# Designing a nanobody against the toxin RelE

The nanobody covers a surface where the strands and helices of its target meet, with hydrophobic side chains in the middle and charged ones around the rim. The target is the addiction module toxin RelE from Hyphomicrobiales. Every structure and binding effect here is computed rather than measured.

Target sequence: MKVVRLKPYMRAMKSLGLGEQAQVQIESVIAKAPDAHPMIRGLRGVRKARFPLPGRGKSGGGRAIYYVAIAPGLLFMMTAYPKNERDDLSPEQRKAILEAIAGIKGVEP

Starting nanobody: QVQLVESGGGLVQAGGSLRLSCAASGFTISNSYSWWYRQAPGKEREWVAAIFNDGDDIWYADSVKGRFTISRDNAKNTVYLQMNSLKPEDTAVYYCNVLKHVSDVLFRNYWGQGTQVTVSA

Folding the sequences together gives this model.
């Protein structure tokens, strides 16, 4: 499984204070069972995985947003964010994810 | 004007070589996620090769490993696919795709119109 980090993911992880070692650990958990995490409704197979954040309790962890293209064996890390009490993805983020997925899946020009 | 244009396709005999070009206008191809798909008549599109980020991160489909080479020339704003030892099974329309960050949270997806590659026995 080859991990591909998209720029919004890299910026989000930096903003969360998560360096290379933490990123590799999160990505390794996902890569071992890429279909084990729930799909996000309406995002064409994009999934959300939970991960712990330092200094945050059980309810204060993070979320990694990813897509796995099993046929080529690629794991796309798309974005991340800390948990809050409302919708986790903005309409702008959802549109951006769908744009990237269209390219990754090869379903449109 | 923003566009992505493939070229370099054509008719070639088995064992021959072709070099495809994917030239970008209106955006820079550096630090992008670029790849080639192909689609033969009556078949699903398949990934052929990809070059990501700064160009250090390269992937090939098993069916083309050792025969095809993807590269990117940022100064010419172009992605290349060098195809050697071509087989009739490589016959397809080849499409270039580029996924580019347009901001910290936004992507833009660019497609070419395709270039035909035909490999005769």
């Amino acid at each position: 499984m080859k991990v591909v980090r998209l720029k919004p993911y890299m910026r989000a992880m930096k903003s969360l204070g998560l360096g290379e070692q933490a990123q590799v650990q999160i990505e390794s958990v996902i890569a071992k069972a890429p279909d084990a995490h729930p799909m996000i409704r309406g995002l064409r197979g994009v999934r959300k995985a939970r991960f712990p954040l330092p200094g945050r309790g059980k309810s204060g962890g993070g979320r990694a947003i990813y897509y796995v293209a099993i046929a080529p064996g690629l794991l796309f890390m798309m974005t991340a964010y800390p948990k809050n009490e409302r919708d986790d993805l903005s309409p702008e983020q959802r549109k951006a994810i769908l744009e990237a997925i269209a390219g990754i899946k090869g379903v449109e020009p | 004007q923003v566009q992505l244009v493939e070229s370099g396709g054509g008719l070639v005999q088995a064992g021959g070589s072709l070099r495809l070009s994917c030239a970008a206008s209106g955006f820079t191809i550096s630090n992008s996620y670029s790849w080639w798909y192909r689609q033969a008549p009556g078949k699903e599109r398949e990934w052929v090769a990809a070059i990501f980020n700064d160009g250090d991160d390269i992937w090939y489909a098993d069916s083309v490993k050792g025969r095809f080479t993807i590269s990117r020339d940022n100064a010419k704003n172009t992605v290349y696919l060098q195809m050697n030892s071509l087989k009739p099974e490589d016959t397809a329309v080849y499409y270039c795709n580029v996924l580019k960050h347009v901001s910290d949270v936004l992507f833009r997806n660019y497609w070419g119109q395709g270039t035909q590659v035909t490999v005769s026995a």

Numbering is sequential along each chain, not by an antibody scheme. Each mutant is compared with the template, the best design so far, and mutations are always in the nanobody.

## 1. Tyr33Leu

Tyr33 in CDR1 touches target Val4 and Leu6 and hydrogen-bonds to Arg5's backbone. Would Tyr33Leu be preferred over the template?

Prediction: Yes, it binds better and becomes the template. Leucine gives up the hydrogen bond but keeps Val4 and Leu6 and reaches Phe76, suggesting that this hydrophobic patch suits a compact aliphatic group.

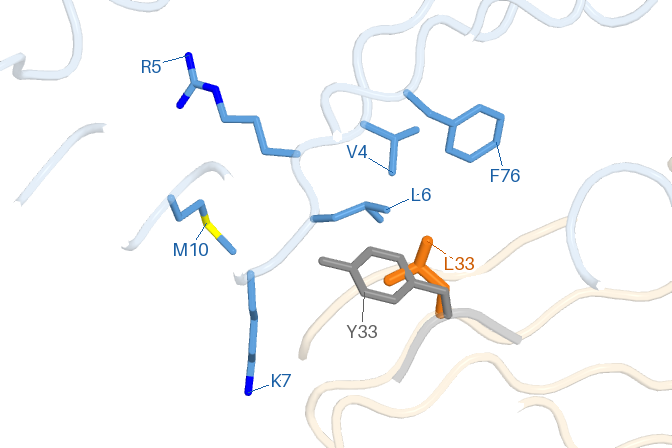
Tyr33Leu near Val4, Leu6 and Phe76, with the old side chain gray, the new one orange and target residues blue. Throughout, dashed lines are the polar contacts of just the one model drawn; the text counts only contacts that most of the models share.

## 2. Asp57Glu and Phe107Asp

Asp57 in CDR2 forms a salt bridge with target Lys2, while Phe107 in CDR3 rests against target Leu6, Pro8, Ala96 and Ala100. What follows from Asp57Glu with Phe107Asp?

Prediction: Probably much weaker engagement. No reliable binding arrangement emerges. Placing a charge among nonpolar residues is the likelier cause, though the mutations are not separated.

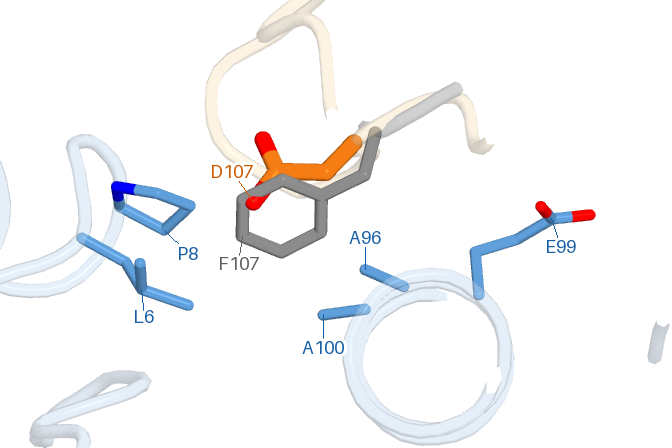
Phe107Asp near target Leu6, Pro8, Ala96 and Ala100.

## 3. Asp57Arg and Asn97Gly

Asp57 pairs with target Lys2, and Asn97 in CDR3 grazes target Gly103. Is the Asp57Arg, Asn97Gly mutant a stronger binder?

Prediction: No, far weaker. Arg57 hydrogen-bonds to target Val3's backbone but lies near the positive Arg5, and Gly97 holds no lasting contact. Repulsion may contribute, as may a loosened loop base.

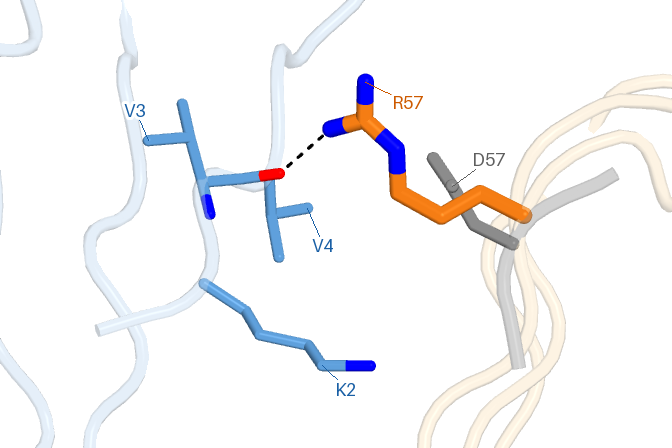
Asp57Arg near target Lys2, Val3 and Val4.

## 4. Trp35His

Trp35 in CDR1 lies against target Gly103 and Ile104. Would Trp35His be preferred?

Prediction: No, the template binds far better. The mutant cannot be placed with confidence. The smaller, more polar histidine probably fails to cover this end of the helix.

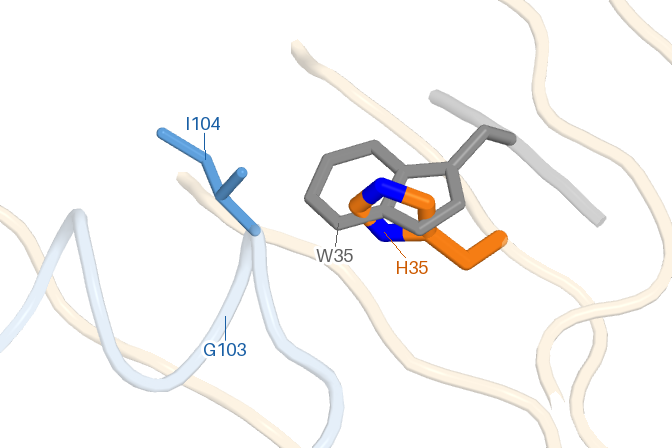
Trp35His near target Gly103 and Ile104.

## 5. Asp104Met and Asn109Trp

In CDR3, Asp104 forms a salt bridge with target Arg11, and Asn109 hydrogen-bonds to target Glu99. How do Asp104Met and Asn109Trp affect engagement?

Prediction: Probably much weaker engagement. No dependable complex is modelled. Losing the charge pair, adding bulk at 109, or both could be responsible.

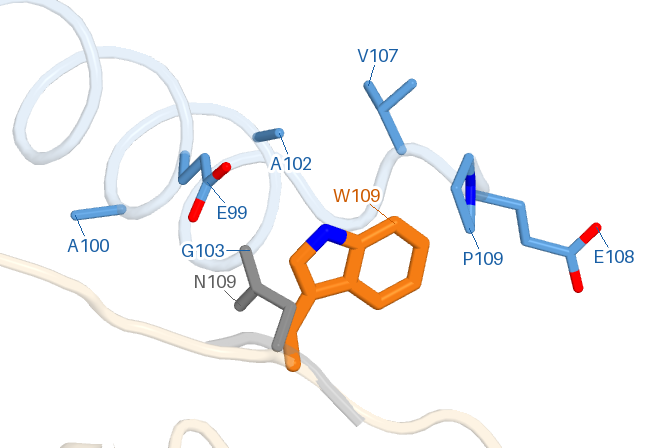
Asn109Trp near target Glu99, Ala102 and Gly103.

## 6. Trp59Phe and Arg108Phe

Trp59 in CDR2 touches target Lys2, Pro72 and Leu74 and hydrogen-bonds to Pro72's backbone. Arg108 in CDR3 only brushes target Glu99. Does Trp59Phe with Arg108Phe give a stronger binder?

Prediction: No, weaker. Phe59 touches Lys2, Val4 and Leu74 but loses Pro72, having no ring NH to donate. Phe108 finds no stable partner, and framework Trp47 loses target Leu74 and Phe76. Disruption around the tryptophans may explain the decline.

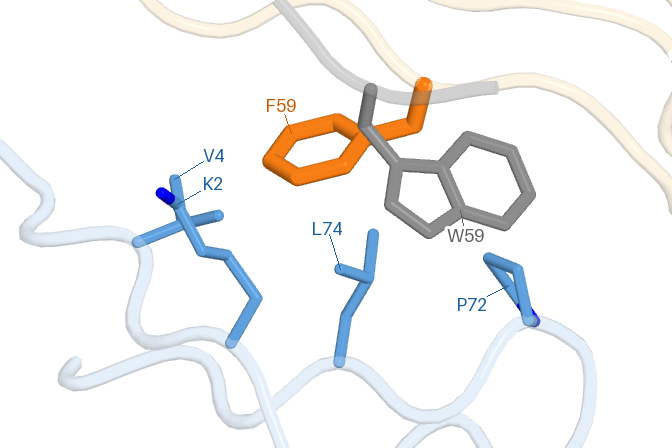
Trp59Phe near target Lys2, Val4, Pro72 and Leu74.

## 7. Phe52Pro and Arg108Asn

Phe52 in CDR2 covers target Lys2 and Val4, while Arg108 skims target Glu99. Would Phe52Pro with Arg108Asn be preferred?

Prediction: No, the template binds far better. The mutant's placement is uncertain. Proline removes an aromatic surface and may distort CDR2, although Asn108 could share the blame.

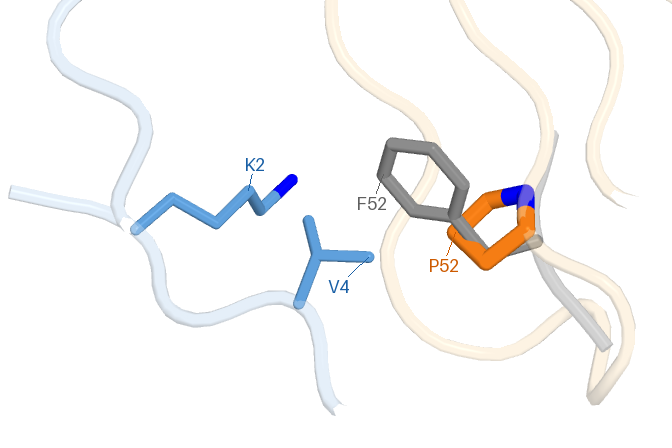
Phe52Pro near target Lys2 and Val4.

## 8. Asn31Asp

Asn31 in CDR1 makes slight contact with target Lys7. What does Asn31Asp do to engagement?

Prediction: Probably no change, so the template stays. Asp31 forms a salt bridge with Lys7, but at the rim this may only repay the cost of displacing water.

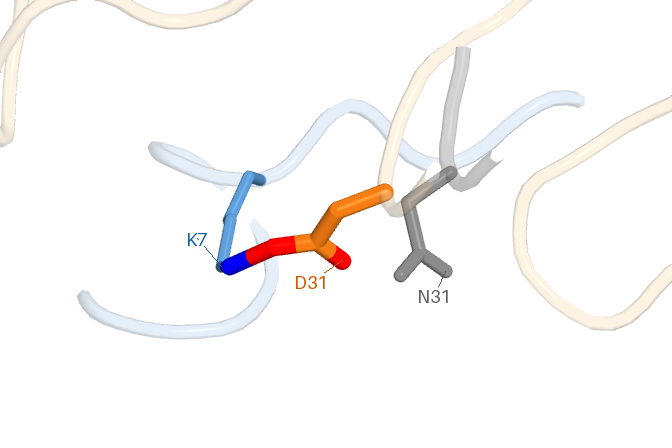
Asn31Asp beside target Lys7.

## 9. Asp104Asn and Asn109Trp

Asp104 pairs with target Arg11, and Asn109 bonds to target Glu99. Is the Asp104Asn, Asn109Trp mutant a stronger binder?

Prediction: No, weaker. Asn104 touches Arg11 without a salt bridge, while Trp109 spreads over target Glu99, Ala102, Gly103 and the chain's tail. That extra surface apparently cannot offset what is lost. Since mutant 5 shares Trp109, asparagine seems better tolerated at 104 than methionine.

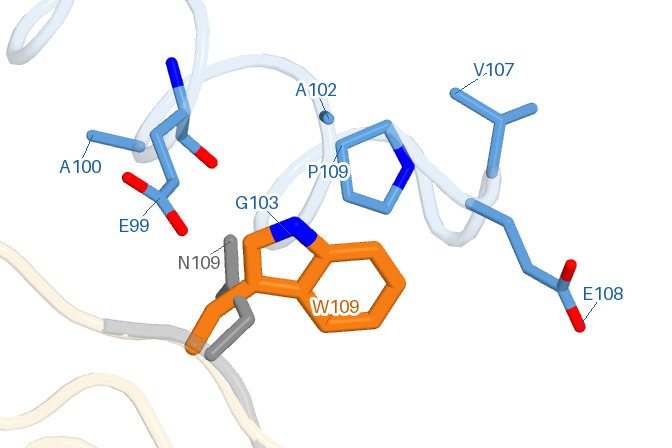
Asn109Trp near target Glu99, Val107, Glu108 and Pro109.

## 10. Val105Lys and Asn109Gly

Val105 in CDR3 lightly touches target Pro8 and Ala96, and Asn109 bonds to target Glu99. Would Val105Lys with Asn109Gly be preferred?

Prediction: No, the template binds far better. Lys105 merely grazes target Glu92 and Ala96, and Gly109 has no persistent contact. Losing the hold on Glu99 plausibly matters, with no salt bridge gained in return.

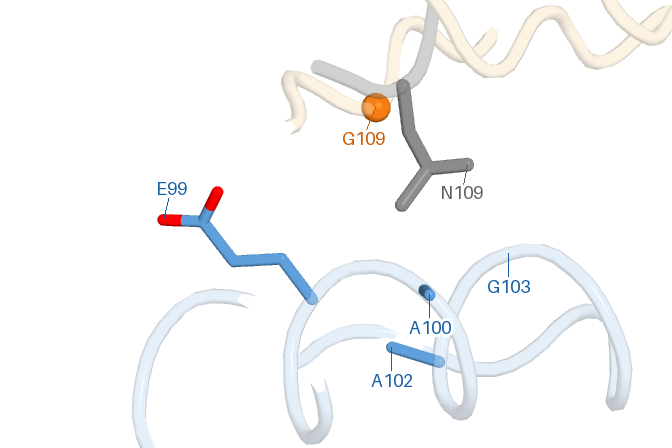
Asn109Gly near target Glu99, Ala100, Ala102 and Gly103.

## 11. Leu33Phe and His101Ile

Leu33 contacts target Val4, Leu6 and Phe76, while His101 in CDR3 contacts target Leu6 and Lys7. What follows from Leu33Phe with His101Ile?

Prediction: Probably much weaker engagement. The nanobody shifts, Phe33 retains only Val4, and Ile101 makes no consistent contact. A ring at 33 may fit poorly, though Ile101 could also drive the shift.

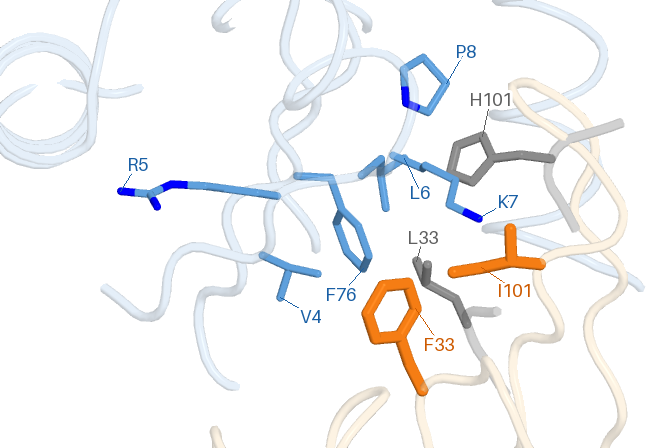
Leu33Phe and His101Ile near target Val4, Leu6, Lys7 and Phe76.

## 12. His101Phe

His101 sits against target Leu6 and Lys7. Is His101Phe alone a stronger binder?

Prediction: No, weaker. Phe101 adds target Pro8, but Asn109's backbone loses its hydrogen bond to target Glu99. The larger ring may push CDR3 out of position.

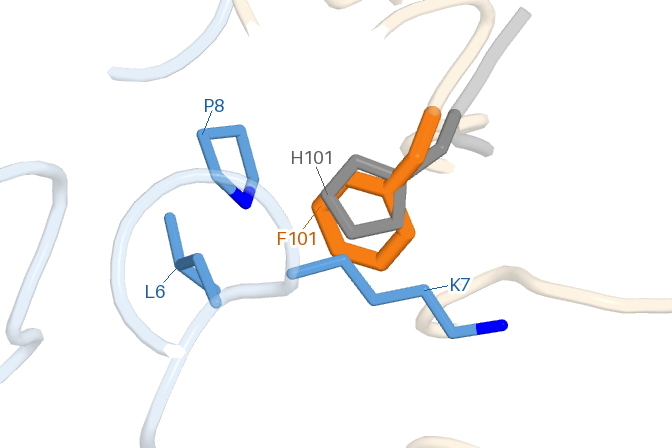
His101Phe near target Leu6, Lys7 and Pro8.

## 13. Ile58Trp and His101Gly

Ile58 in CDR2 scarcely reaches target Lys2, and His101 contacts target Leu6 and Lys7. Would Ile58Trp with His101Gly be preferred?

Prediction: Yes, it binds better, and both mutations enter the template. Trp58's backbone hydrogen-bonds to Lys2, while Gly101 only brushes target Lys7 and Pro8. Framework Tyr37 gains backbone partners at target Gly103 to Lys105, and Asp57 loses its salt bridge. Glycine may let CDR3 settle, but either mutation could supply the gain.

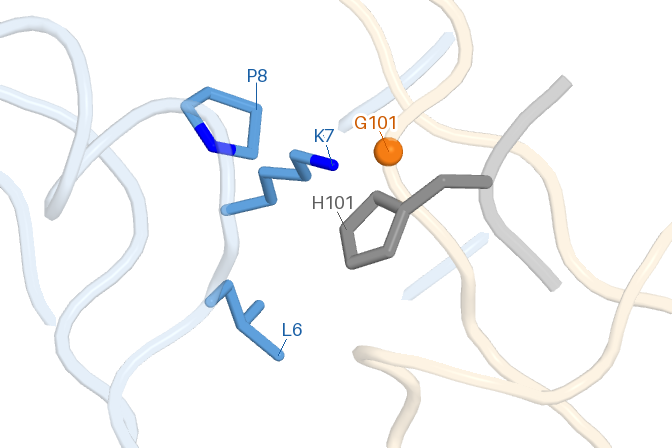
His101Gly near target Leu6, Lys7 and Pro8.

## 14. Asp104Glu and Phe107Ser

Asp104 pairs with target Arg11, and Phe107 now nestles among target Pro8, Met78, Ala96, Ile97 and Ala100. How do Asp104Glu and Phe107Ser affect engagement?

Prediction: Probably much weaker engagement. No convincing bound structure results. Glutamate preserves the charge, so suspicion falls mainly on serine leaving a hydrophobic pocket unfilled.

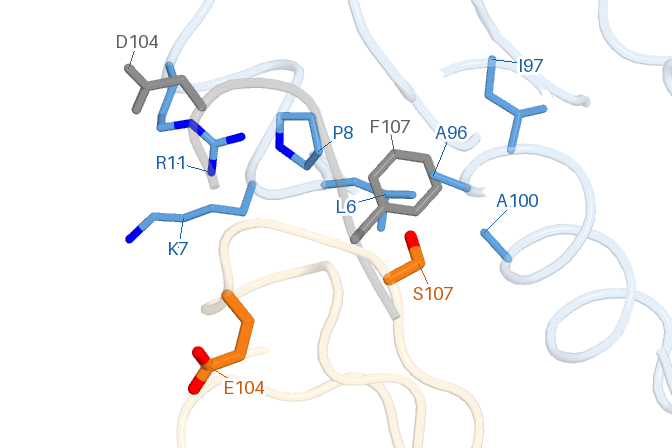
Phe107Ser and Asp104Glu near target Pro8, Arg11, Ala96 and Ile97.

## 15. Leu99Ile

Leu99 in CDR3 touches target Leu6 and Ala100. Is Leu99Ile a stronger binder?

Prediction: No, far weaker. Ile99 keeps Ala100 but trades Leu6 for target Gly103, and Leu33 loses target Val4. Branching nearer the backbone probably upsets closely fitted packing.

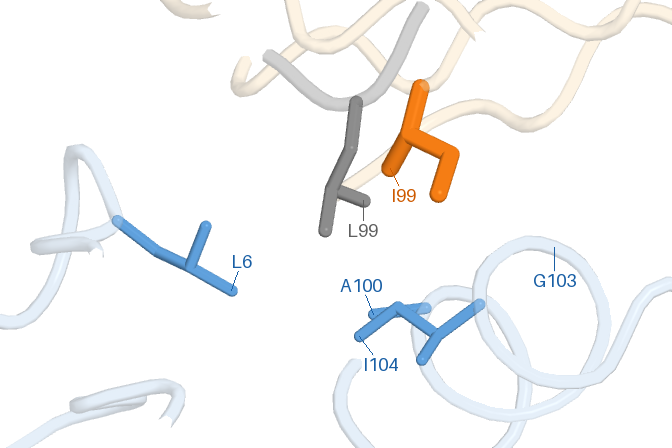
Leu99Ile near target Leu6, Ala100 and Gly103.

## 16. Asn53Trp and Phe107Met

Asn53 in CDR2 hydrogen-bonds to the backbone of target Val3 and Arg5, while Phe107 occupies the pocket between target Pro8 and Ala96. Would Asn53Trp with Phe107Met be preferred?

Prediction: No, the template binds better. Trp53 keeps the Arg5 bond and rests on target Arg5, Leu6 and Met10, but loses the Val3 bond. Met107 touches only Pro8. Either loss could outweigh the added surface.

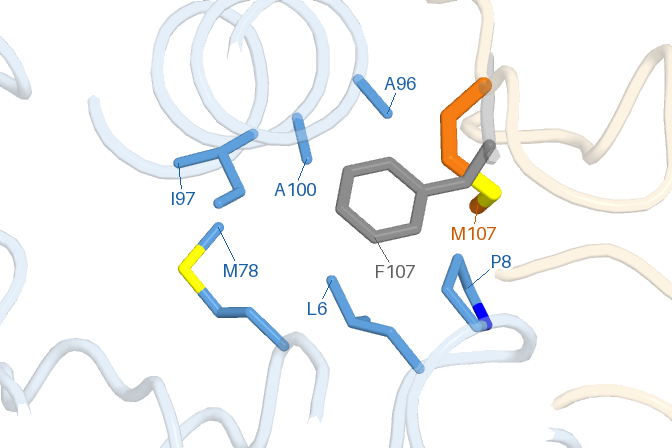
Phe107Met near target Pro8, Met78, Ala96 and Ile97.

## 17. Val105Ile and Phe107Leu

Val105 now touches target Gln93, and Phe107 contacts target Pro8, Met78, Ala96, Ile97 and Ala100. What follows from Val105Ile with Phe107Leu?

Prediction: Probably stronger engagement, so both mutations are kept. Ile105 reaches target Glu92 as well as Gln93, and Leu107 contacts target Leu6, Pro8 and Ala96. Asn109's backbone bonds to target Glu99, though Tyr37 loses its bonds. Together, these aliphatic groups may seat CDR3 better along the helix.

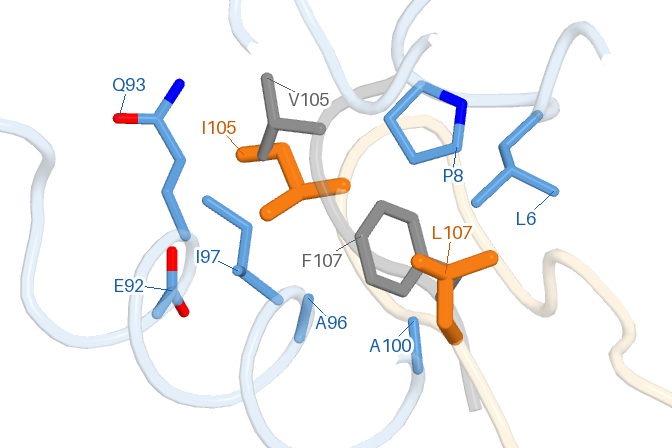
Phe107Leu and Val105Ile near target Leu6, Pro8, Glu92, Gln93 and Ala96.

## What this target wants

Mutant 17 is the best overall, carrying Tyr33Leu, Ile58Trp, His101Gly, Val105Ile and Phe107Leu. It is predicted to bind far better than the starting nanobody, with a confidently modelled interface.

Final nanobody: QVQLVESGGGLVQAGGSLRLSCAASGFTISNSLSWWYRQAPGKEREWVAAIFNDGDDWWYADSVKGRFTISRDNAKNTVYLQMNSLKPEDTAVYYCNVLKGVSDILLRNYWGQGTQVTVSA

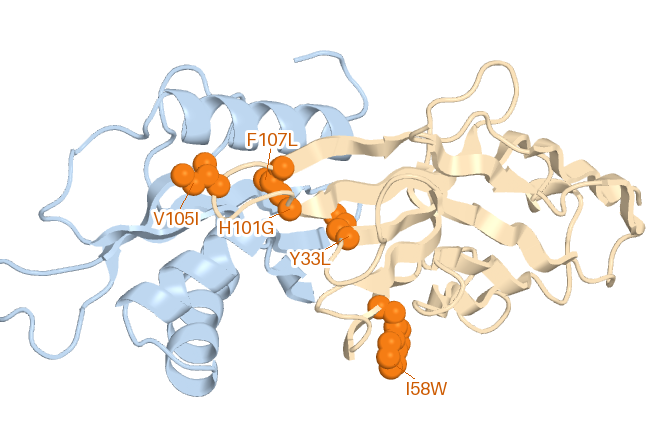
The final complex, with the target pale blue, the nanobody pale orange and side chains that differ from the start as orange spheres.

The predictions favor a closely fitted hydrophobic center. Leucines at nanobody positions 33, 99 and 107 cover target Val4, Leu6, Pro8, Phe76, Ala96 and Ala100, with Ile105 alongside. Large aromatics flank them: Trp35 on target Gly103, and Trp47, Phe52 and Trp59 around target Leu74. Glycine at 101 is favored in combination with Trp58.

They also favor keeping polar anchors: Asp104 for target Arg11, Asn109 for target Glu99, and Asn53 for the target's first strand.

The clearest mutations to avoid, each tested alone, are Trp35His, Leu99Ile and His101Phe. Paired mutations also argue, less directly, against polar residues at 107, proline at 52 and positive charge at 57. In these predictions, an added rim salt bridge or a larger contact surface does not by itself improve a design.